# Reading a Minibinder Interface on a Ribosomal L7/L12-like Protein

The binder covers a mostly helical surface of a ribosomal L7/L12-like protein from Nocardiopsaceae, where leucine, valine and phenylalanine side chains lie alongside several charged ones.

Target sequence: MVVAVAGLFDRLLGGSQGPTPLTEEAIDEARLLIAEDKPIQAIKAIREHTGMGLVEAKSVADAIAEGRPVPGAPVANLADRARELRDQDRIADAVRLVATETGMTEDEAARFIGSLD

Starting minibinder, 93 residues: SGEISRLIEEIMTEAAKVKQDNYKLIAFILMFSIKRVKDEPVAPELRERLRRSMQNLLNKLRARAPDEELEAAIKSALGAWIAVAEELIRQSQ

All structures and binding effects here are computed, not measured. Each variant makes one edit to the working design, meaning the best design so far.

## 1. p.Leu25Glu

Binder Leu25, in helix 2, rests against target Leu12, Thr102 and Phe112. Is the predicted effect of p.Leu25Glu on affinity enhancing, neutral or detrimental?

Result: Strongly detrimental in the prediction, so Leu25 stays. The model cannot place this binder reliably, which leaves its contacts unknown. Burying a negative charge among largely nonpolar side chains is the likely problem.

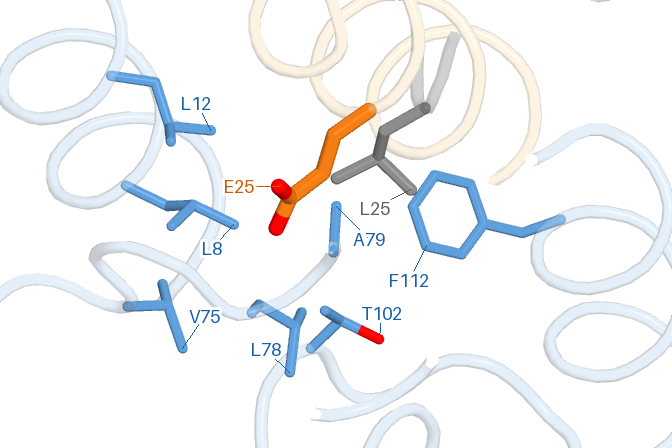
The p.Leu25Glu site, with the old side chain gray, the new one orange, and target residues including Leu12, Thr102 and Phe112 blue. Throughout, dashed lines are the polar contacts of just the one model drawn; a bond that most other predictions lack is treated as absent in the text.

## 2. p.Ile26Ala

Binder Ile26, in helix 2, touches target Phe9, Leu12 and Leu13. Consider p.Ile26Ala. Does it raise, lower or preserve predicted binding?

Result: It raises predicted binding, and Ala26 joins the working design. Alanine touches only target Phe9, and binder Ile29 loses target Met104. Lost contacts do not explain a gain, but alanine may suit this helical position better than isoleucine, which branches close to the backbone.

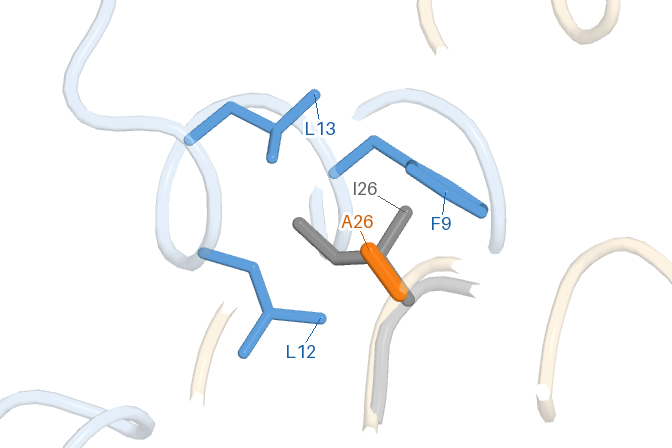
The p.Ile26Ala edit beside target Phe9, Leu12 and Leu13.

## 3. p.Ala26Met

Binder Ala26 now meets target Phe9 alone. Does p.Ala26Met favour or disfavour binding in the model?

Result: It does neither, and Ala26 stays. Methionine reaches target Phe9, Leu12 and Leu13. Gains elsewhere, including a salt bridge from binder Lys19 to target Asp117, may be offset as binder Tyr23 and Leu30 lose target Leu13 and Phe9, respectively.

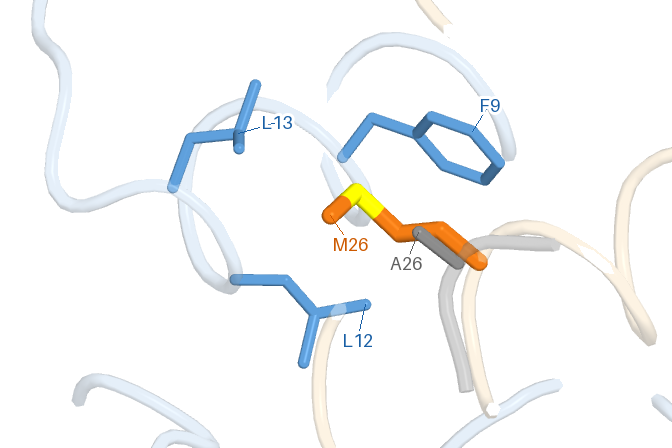
Target Phe9, Leu12 and Leu13 around p.Ala26Met.

## 4. p.Phe32Ser

Binder Phe32, in helix 2, lies against target Met104 and Glu108. Should you expect p.Phe32Ser to boost binding?

Result: Yes, a boost is predicted, and Ser32 is carried forward. Serine still touches target Met104 and hydrogen-bonds to Glu108. Binder Thr13 gains a hydrogen bond to target Arg111 and binder Phe28 meets target Met104, although binder Arg36 loses its salt bridge with target Glu108. A small hydroxyl group probably suits this charged neighbourhood better than an aromatic ring.

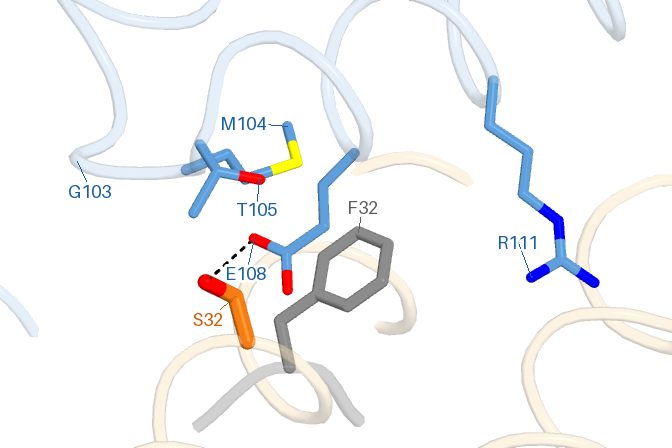
The p.Phe32Ser edit near target Met104, Glu108 and Arg111.

## 5. p.Leu30Phe

Binder Leu30, in helix 2, contacts target Phe9. If the p.Leu30Phe variant were built, would it beat the working design?

Result: Probably not; it is predicted to fall short, so Leu30 stays. The new ring still meets target Phe9, and binder Ala85 gains target Val2. These contacts leave the decline unexplained, though a rigid ring may fit less comfortably than leucine.

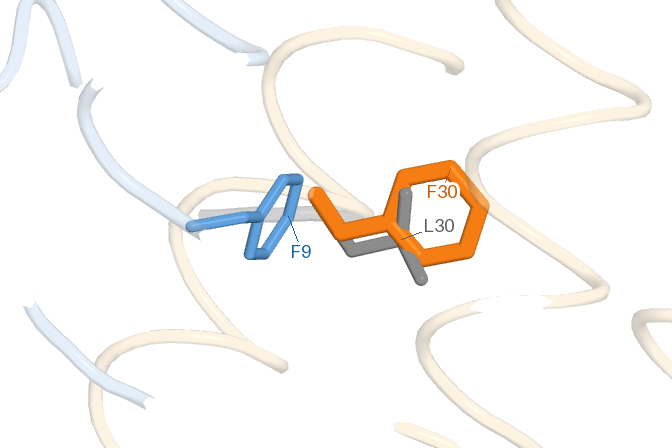
The p.Leu30Phe edit next to target Phe9.

## 6. p.Glu71Lys

Binder Glu71, in helix 4, leans on target Leu13. How would you classify p.Glu71Lys for predicted affinity: enhancing, neutral or detrimental?

Result: Neutral in the model, so Glu71 remains. Lysine keeps the same contact, and binder Ala26 picks up target Leu12. The target's leucine presumably meets the carbon stem of either side chain, making the charge at its tip unimportant.

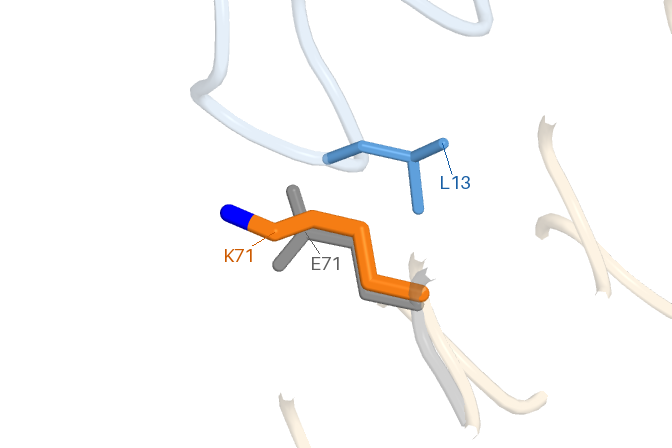
The p.Glu71Lys edit alongside target Leu13.

## 7. p.Leu25Pro

In the working design, binder Leu25 sits among target Leu12, Leu78 and Phe112. Consider p.Leu25Pro. Is binding raised, lowered or preserved?

Result: Predicted binding is lowered, and the edit is dropped. Proline keeps target Leu12 and Phe112 but misses Leu78. Among other shifts, binder Asn22 and Lys24 lose packing against target Leu12 and Ser115, respectively. Proline probably fills the site less well and, lacking a backbone hydrogen-bond donor, may strain helix 2.

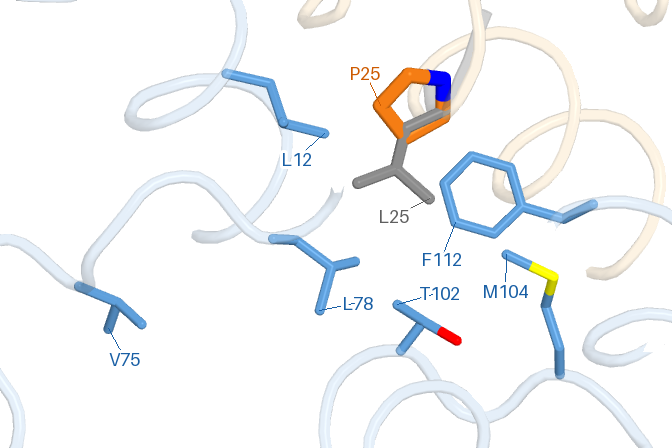
The p.Leu25Pro site, including target Leu12, Leu78 and Phe112.

## 8. p.Leu30Trp

Binder Leu30 has target Phe9 as its packing partner. Would you say p.Leu30Trp favours or disfavours binding?

Result: It disfavours predicted binding, and Leu30 is kept. Tryptophan finds no consistent target contact. Binder Tyr23 and Glu71 also lose target Leu13, and binder Trp81 loses target Val2. Taken with phenylalanine, this suggests that bulky aromatic rings fit position 30 poorly.

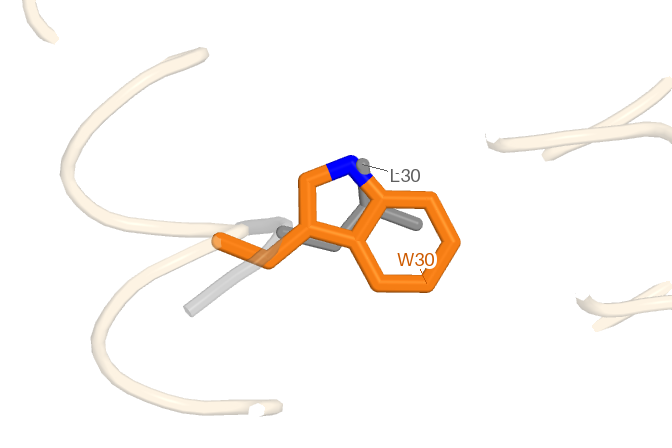
The p.Leu30Trp edit, with the old binder laid onto the new pose and no target residue near enough to draw.

## 9. p.Ile29Tyr

Binder Ile29, in helix 2, touches target Phe9 and Thr102. Should you expect stronger binding from p.Ile29Tyr?

Result: No, expect a decline; Ile29 stays. Tyrosine keeps both partners and adds target Val5 and Leu8, while binder Lys24 gains target Leu116 and binder Asn22 loses target Leu12. The ring may crowd the interface or place its hydroxyl in unsuitably nonpolar surroundings.

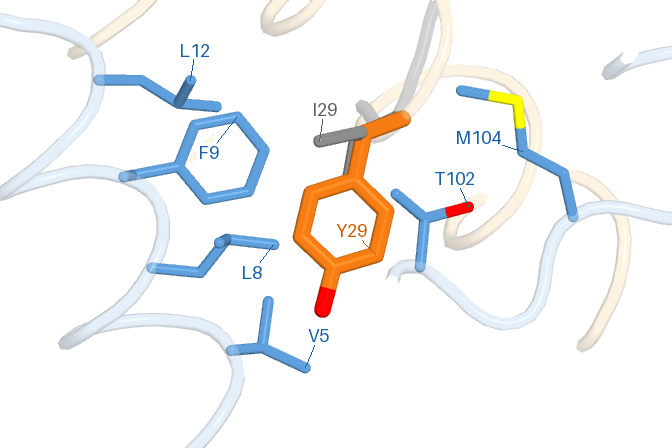
The p.Ile29Tyr edit among target Val5, Leu8, Phe9 and Thr102.

## 10. p.Trp81Leu

Binder Trp81, in helix 4, covers target Val2 and Val5. Assuming the p.Trp81Leu variant were built, would it outdo the working design?

Result: Probably not; they are predicted to be even, and Trp81 remains. Leucine makes no lasting contact with the target, while binder Ala85 meets target Val2. The tryptophan's contacts may contribute little, or the new one may compensate.

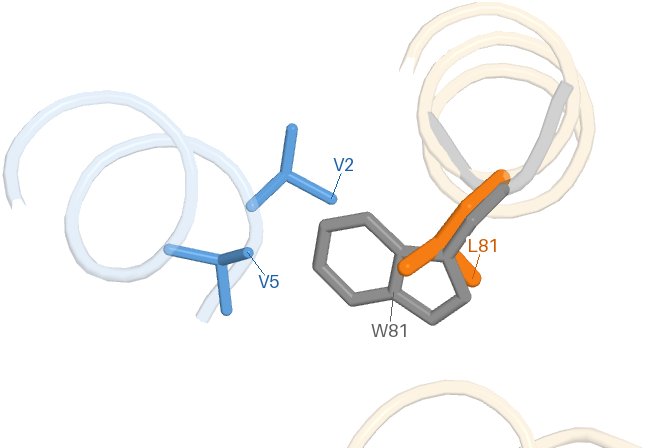
Target Val2 and Val5 near p.Trp81Leu.

## 11. p.Leu25Tyr

Binder Leu25 nestles against target Leu12, Leu78 and Phe112. Is p.Leu25Tyr enhancing, neutral or detrimental for modelled affinity?

Result: Detrimental by a wide predicted margin, so Leu25 stays. Tyrosine retains those partners and extends to target Val98, Thr102 and Met104. The added contacts probably reflect crowding, with a possible further cost for burying the hydroxyl.

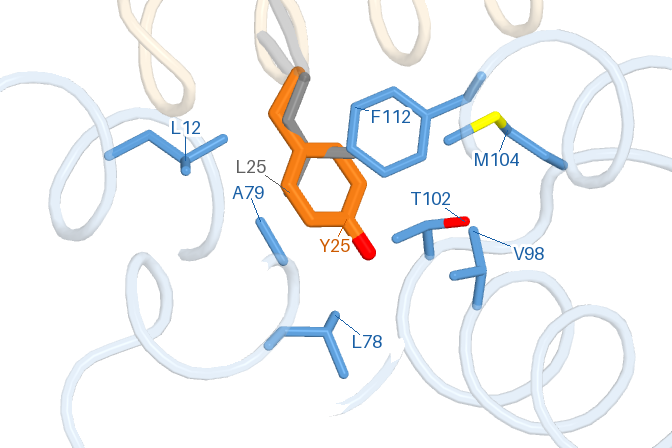
The p.Leu25Tyr site, including target Leu12, Leu78, Val98 and Phe112.

## 12. p.Leu25Trp

Consider p.Leu25Trp, which replaces the same binder leucine between target Leu12, Leu78 and Phe112. Does it raise, lower or preserve binding?

Result: It lowers predicted binding sharply and is not kept. Tryptophan additionally touches target Val75, Ala79, Val98, Thr102 and Met104, while binder Asn22 loses packing against target Leu12. The site appears sized for leucine: touching more residues need not mean fitting better.

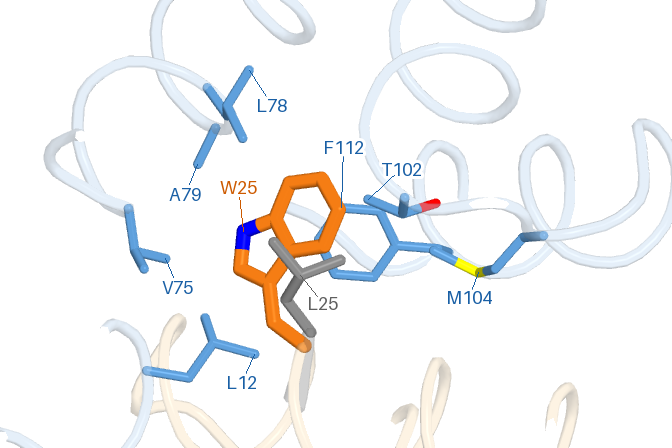
The p.Leu25Trp edit amid target Leu12, Val75, Leu78 and Phe112.

## 13. p.Ala26Leu

The methyl group of binder Ala26 rests on target Phe9. Does p.Ala26Leu favour or disfavour binding?

Result: It does neither in the prediction, and Ala26 stays. Leucine reaches target Phe9, Leu12 and Leu13, while binder Phe28 loses target Met104. Since leucine and methionine both match alanine, isoleucine's drawback is probably its branching near the backbone rather than its size.

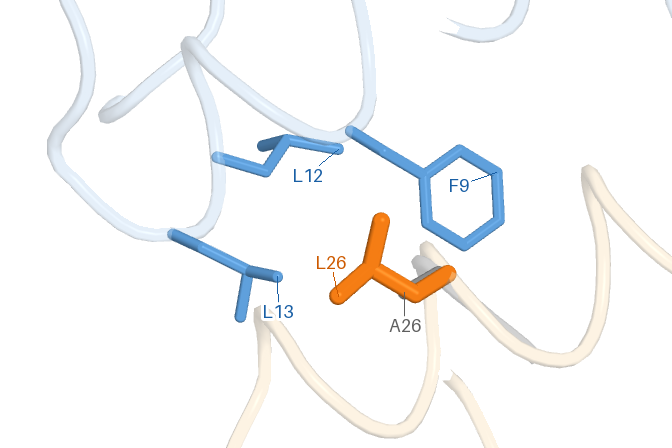
The p.Ala26Leu edit facing target Phe9, Leu12 and Leu13.

## 14. p.Ser33Leu

Binder Ser33, in helix 2, only grazes target Val5. Should you expect a boost from p.Ser33Leu?

Result: Yes, predicted binding improves, and Leu33 enters the working design. Leucine settles against target Phe9, and binder Ile29 gains target Leu8, although binder Trp81 loses target Val2. A nonpolar, helix-friendly side chain probably extends the hydrophobic cover over the target's ring.

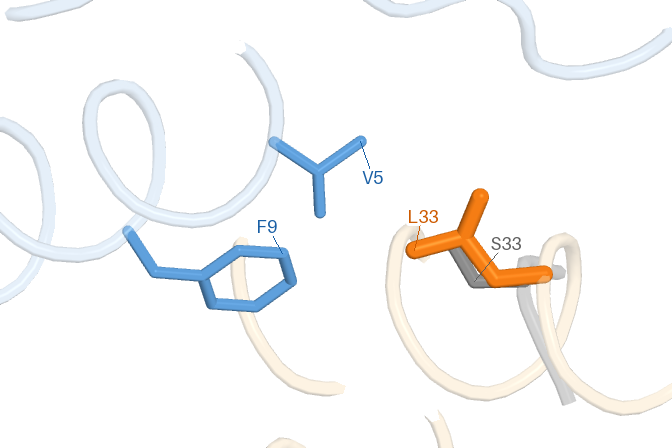
The p.Ser33Leu edit beside target Val5 and Phe9.

## 15. p.Met12Thr

Binder Met12, in helix 1, lies along target Arg111. Were the p.Met12Thr variant built, would it bind better than the working design?

Result: Probably not; the prediction puts them level, and Met12 remains. Threonine also touches target Arg111, suggesting that this contact does not need a long side chain.

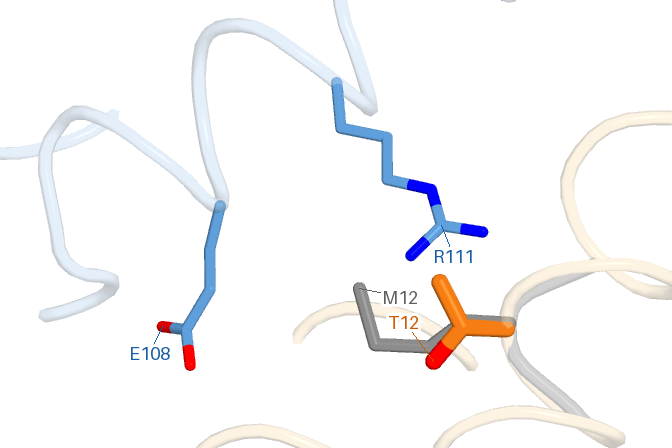
Target Glu108 and Arg111 beside p.Met12Thr.

## 16. p.Ala16Thr

Binder Ala16, in helix 1, is only just within reach of target Ser115. Would you class p.Ala16Thr as enhancing, neutral or detrimental?

Result: Neutral for computed affinity, so Ala16 stays. Threonine makes fuller contact with target Ser115, but packing against this small polar residue probably buries too little surface to matter.

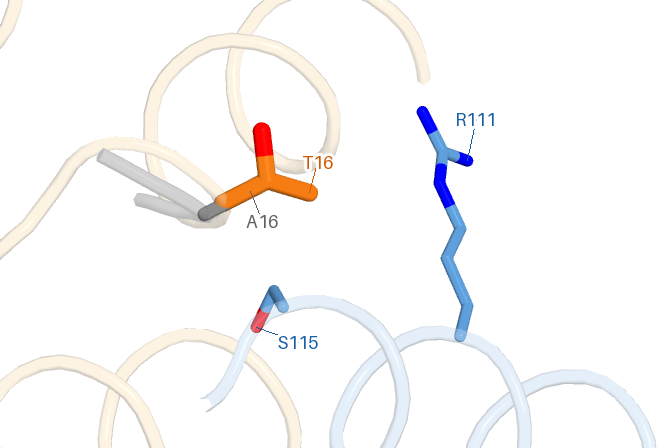
The p.Ala16Thr edit near target Arg111 and Ser115.

## 17. p.Glu71Arg

Binder Glu71 sits against target Leu13. Consider p.Glu71Arg. Does binding rise, fall or hold?

Result: Predicted binding holds, and Glu71 is retained. Arginine keeps the contact, while binder Asn22 moves its hydrogen bond from the backbone of target Leu12 to that of target Ala76. As with lysine, charge seems to matter little here.

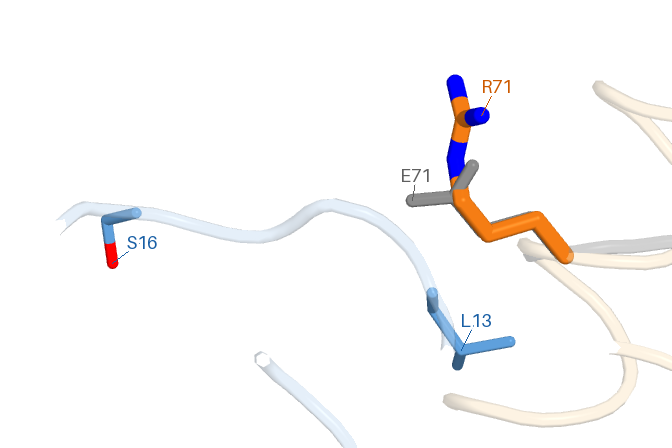
The p.Glu71Arg edit with target Leu13 and Ser16.

## The final design

The best design overall combines p.Ile26Ala, p.Phe32Ser and p.Ser33Leu, and its predicted binding is far better than that of the start.

Final sequence: SGEISRLIEEIMTEAAKVKQDNYKLAAFILMSLIKRVKDEPVAPELRERLRRSMQNLLNKLRARAPDEELEAAIKSALGAWIAVAEELIRQSQ

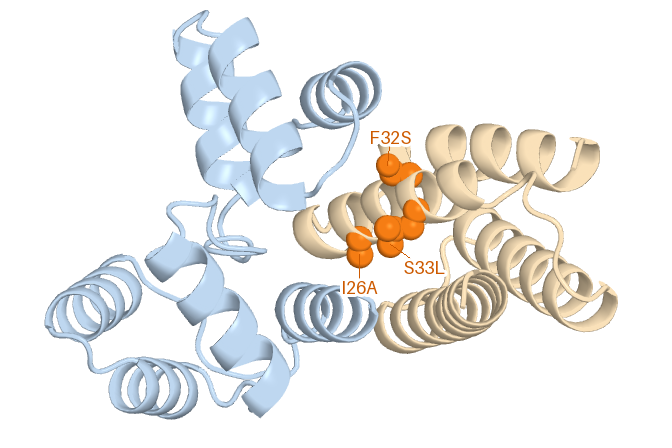
The whole final complex, with the target pale blue, the binder pale orange, and the side chains from p.Ile26Ala, p.Phe32Ser and p.Ser33Leu as orange spheres.

## What this target wants from a binder

The predictions favour an interface carried by helix 2, with moderately sized aliphatic side chains at its centre. Binder Leu25, against target Leu12, Leu78 and Phe112, is the most sensitive position tested. Binder Ala26, Ile29, Leu30 and Leu33 gather around target Phe9, and position 26 accepts methionine or leucine about as well as alanine.

Beside target Glu108, the predictions favour a small polar residue, serine, at binder position 32. The confidently modelled final interface also has salt bridges from binder Glu9, Asp21 and Lys35 to target Arg111, Arg83 and Glu108, respectively, though no variant tests them directly. Binder positions 12, 16, 71 and 81, in helices 1 and 4, tolerate the edits tried without benefiting.

In the binder, the predictions argue against glutamate or proline at 25, isoleucine at 26, and the aromatic rings tried at 25, 29, 30 and 32, even where a ring touches more of the target.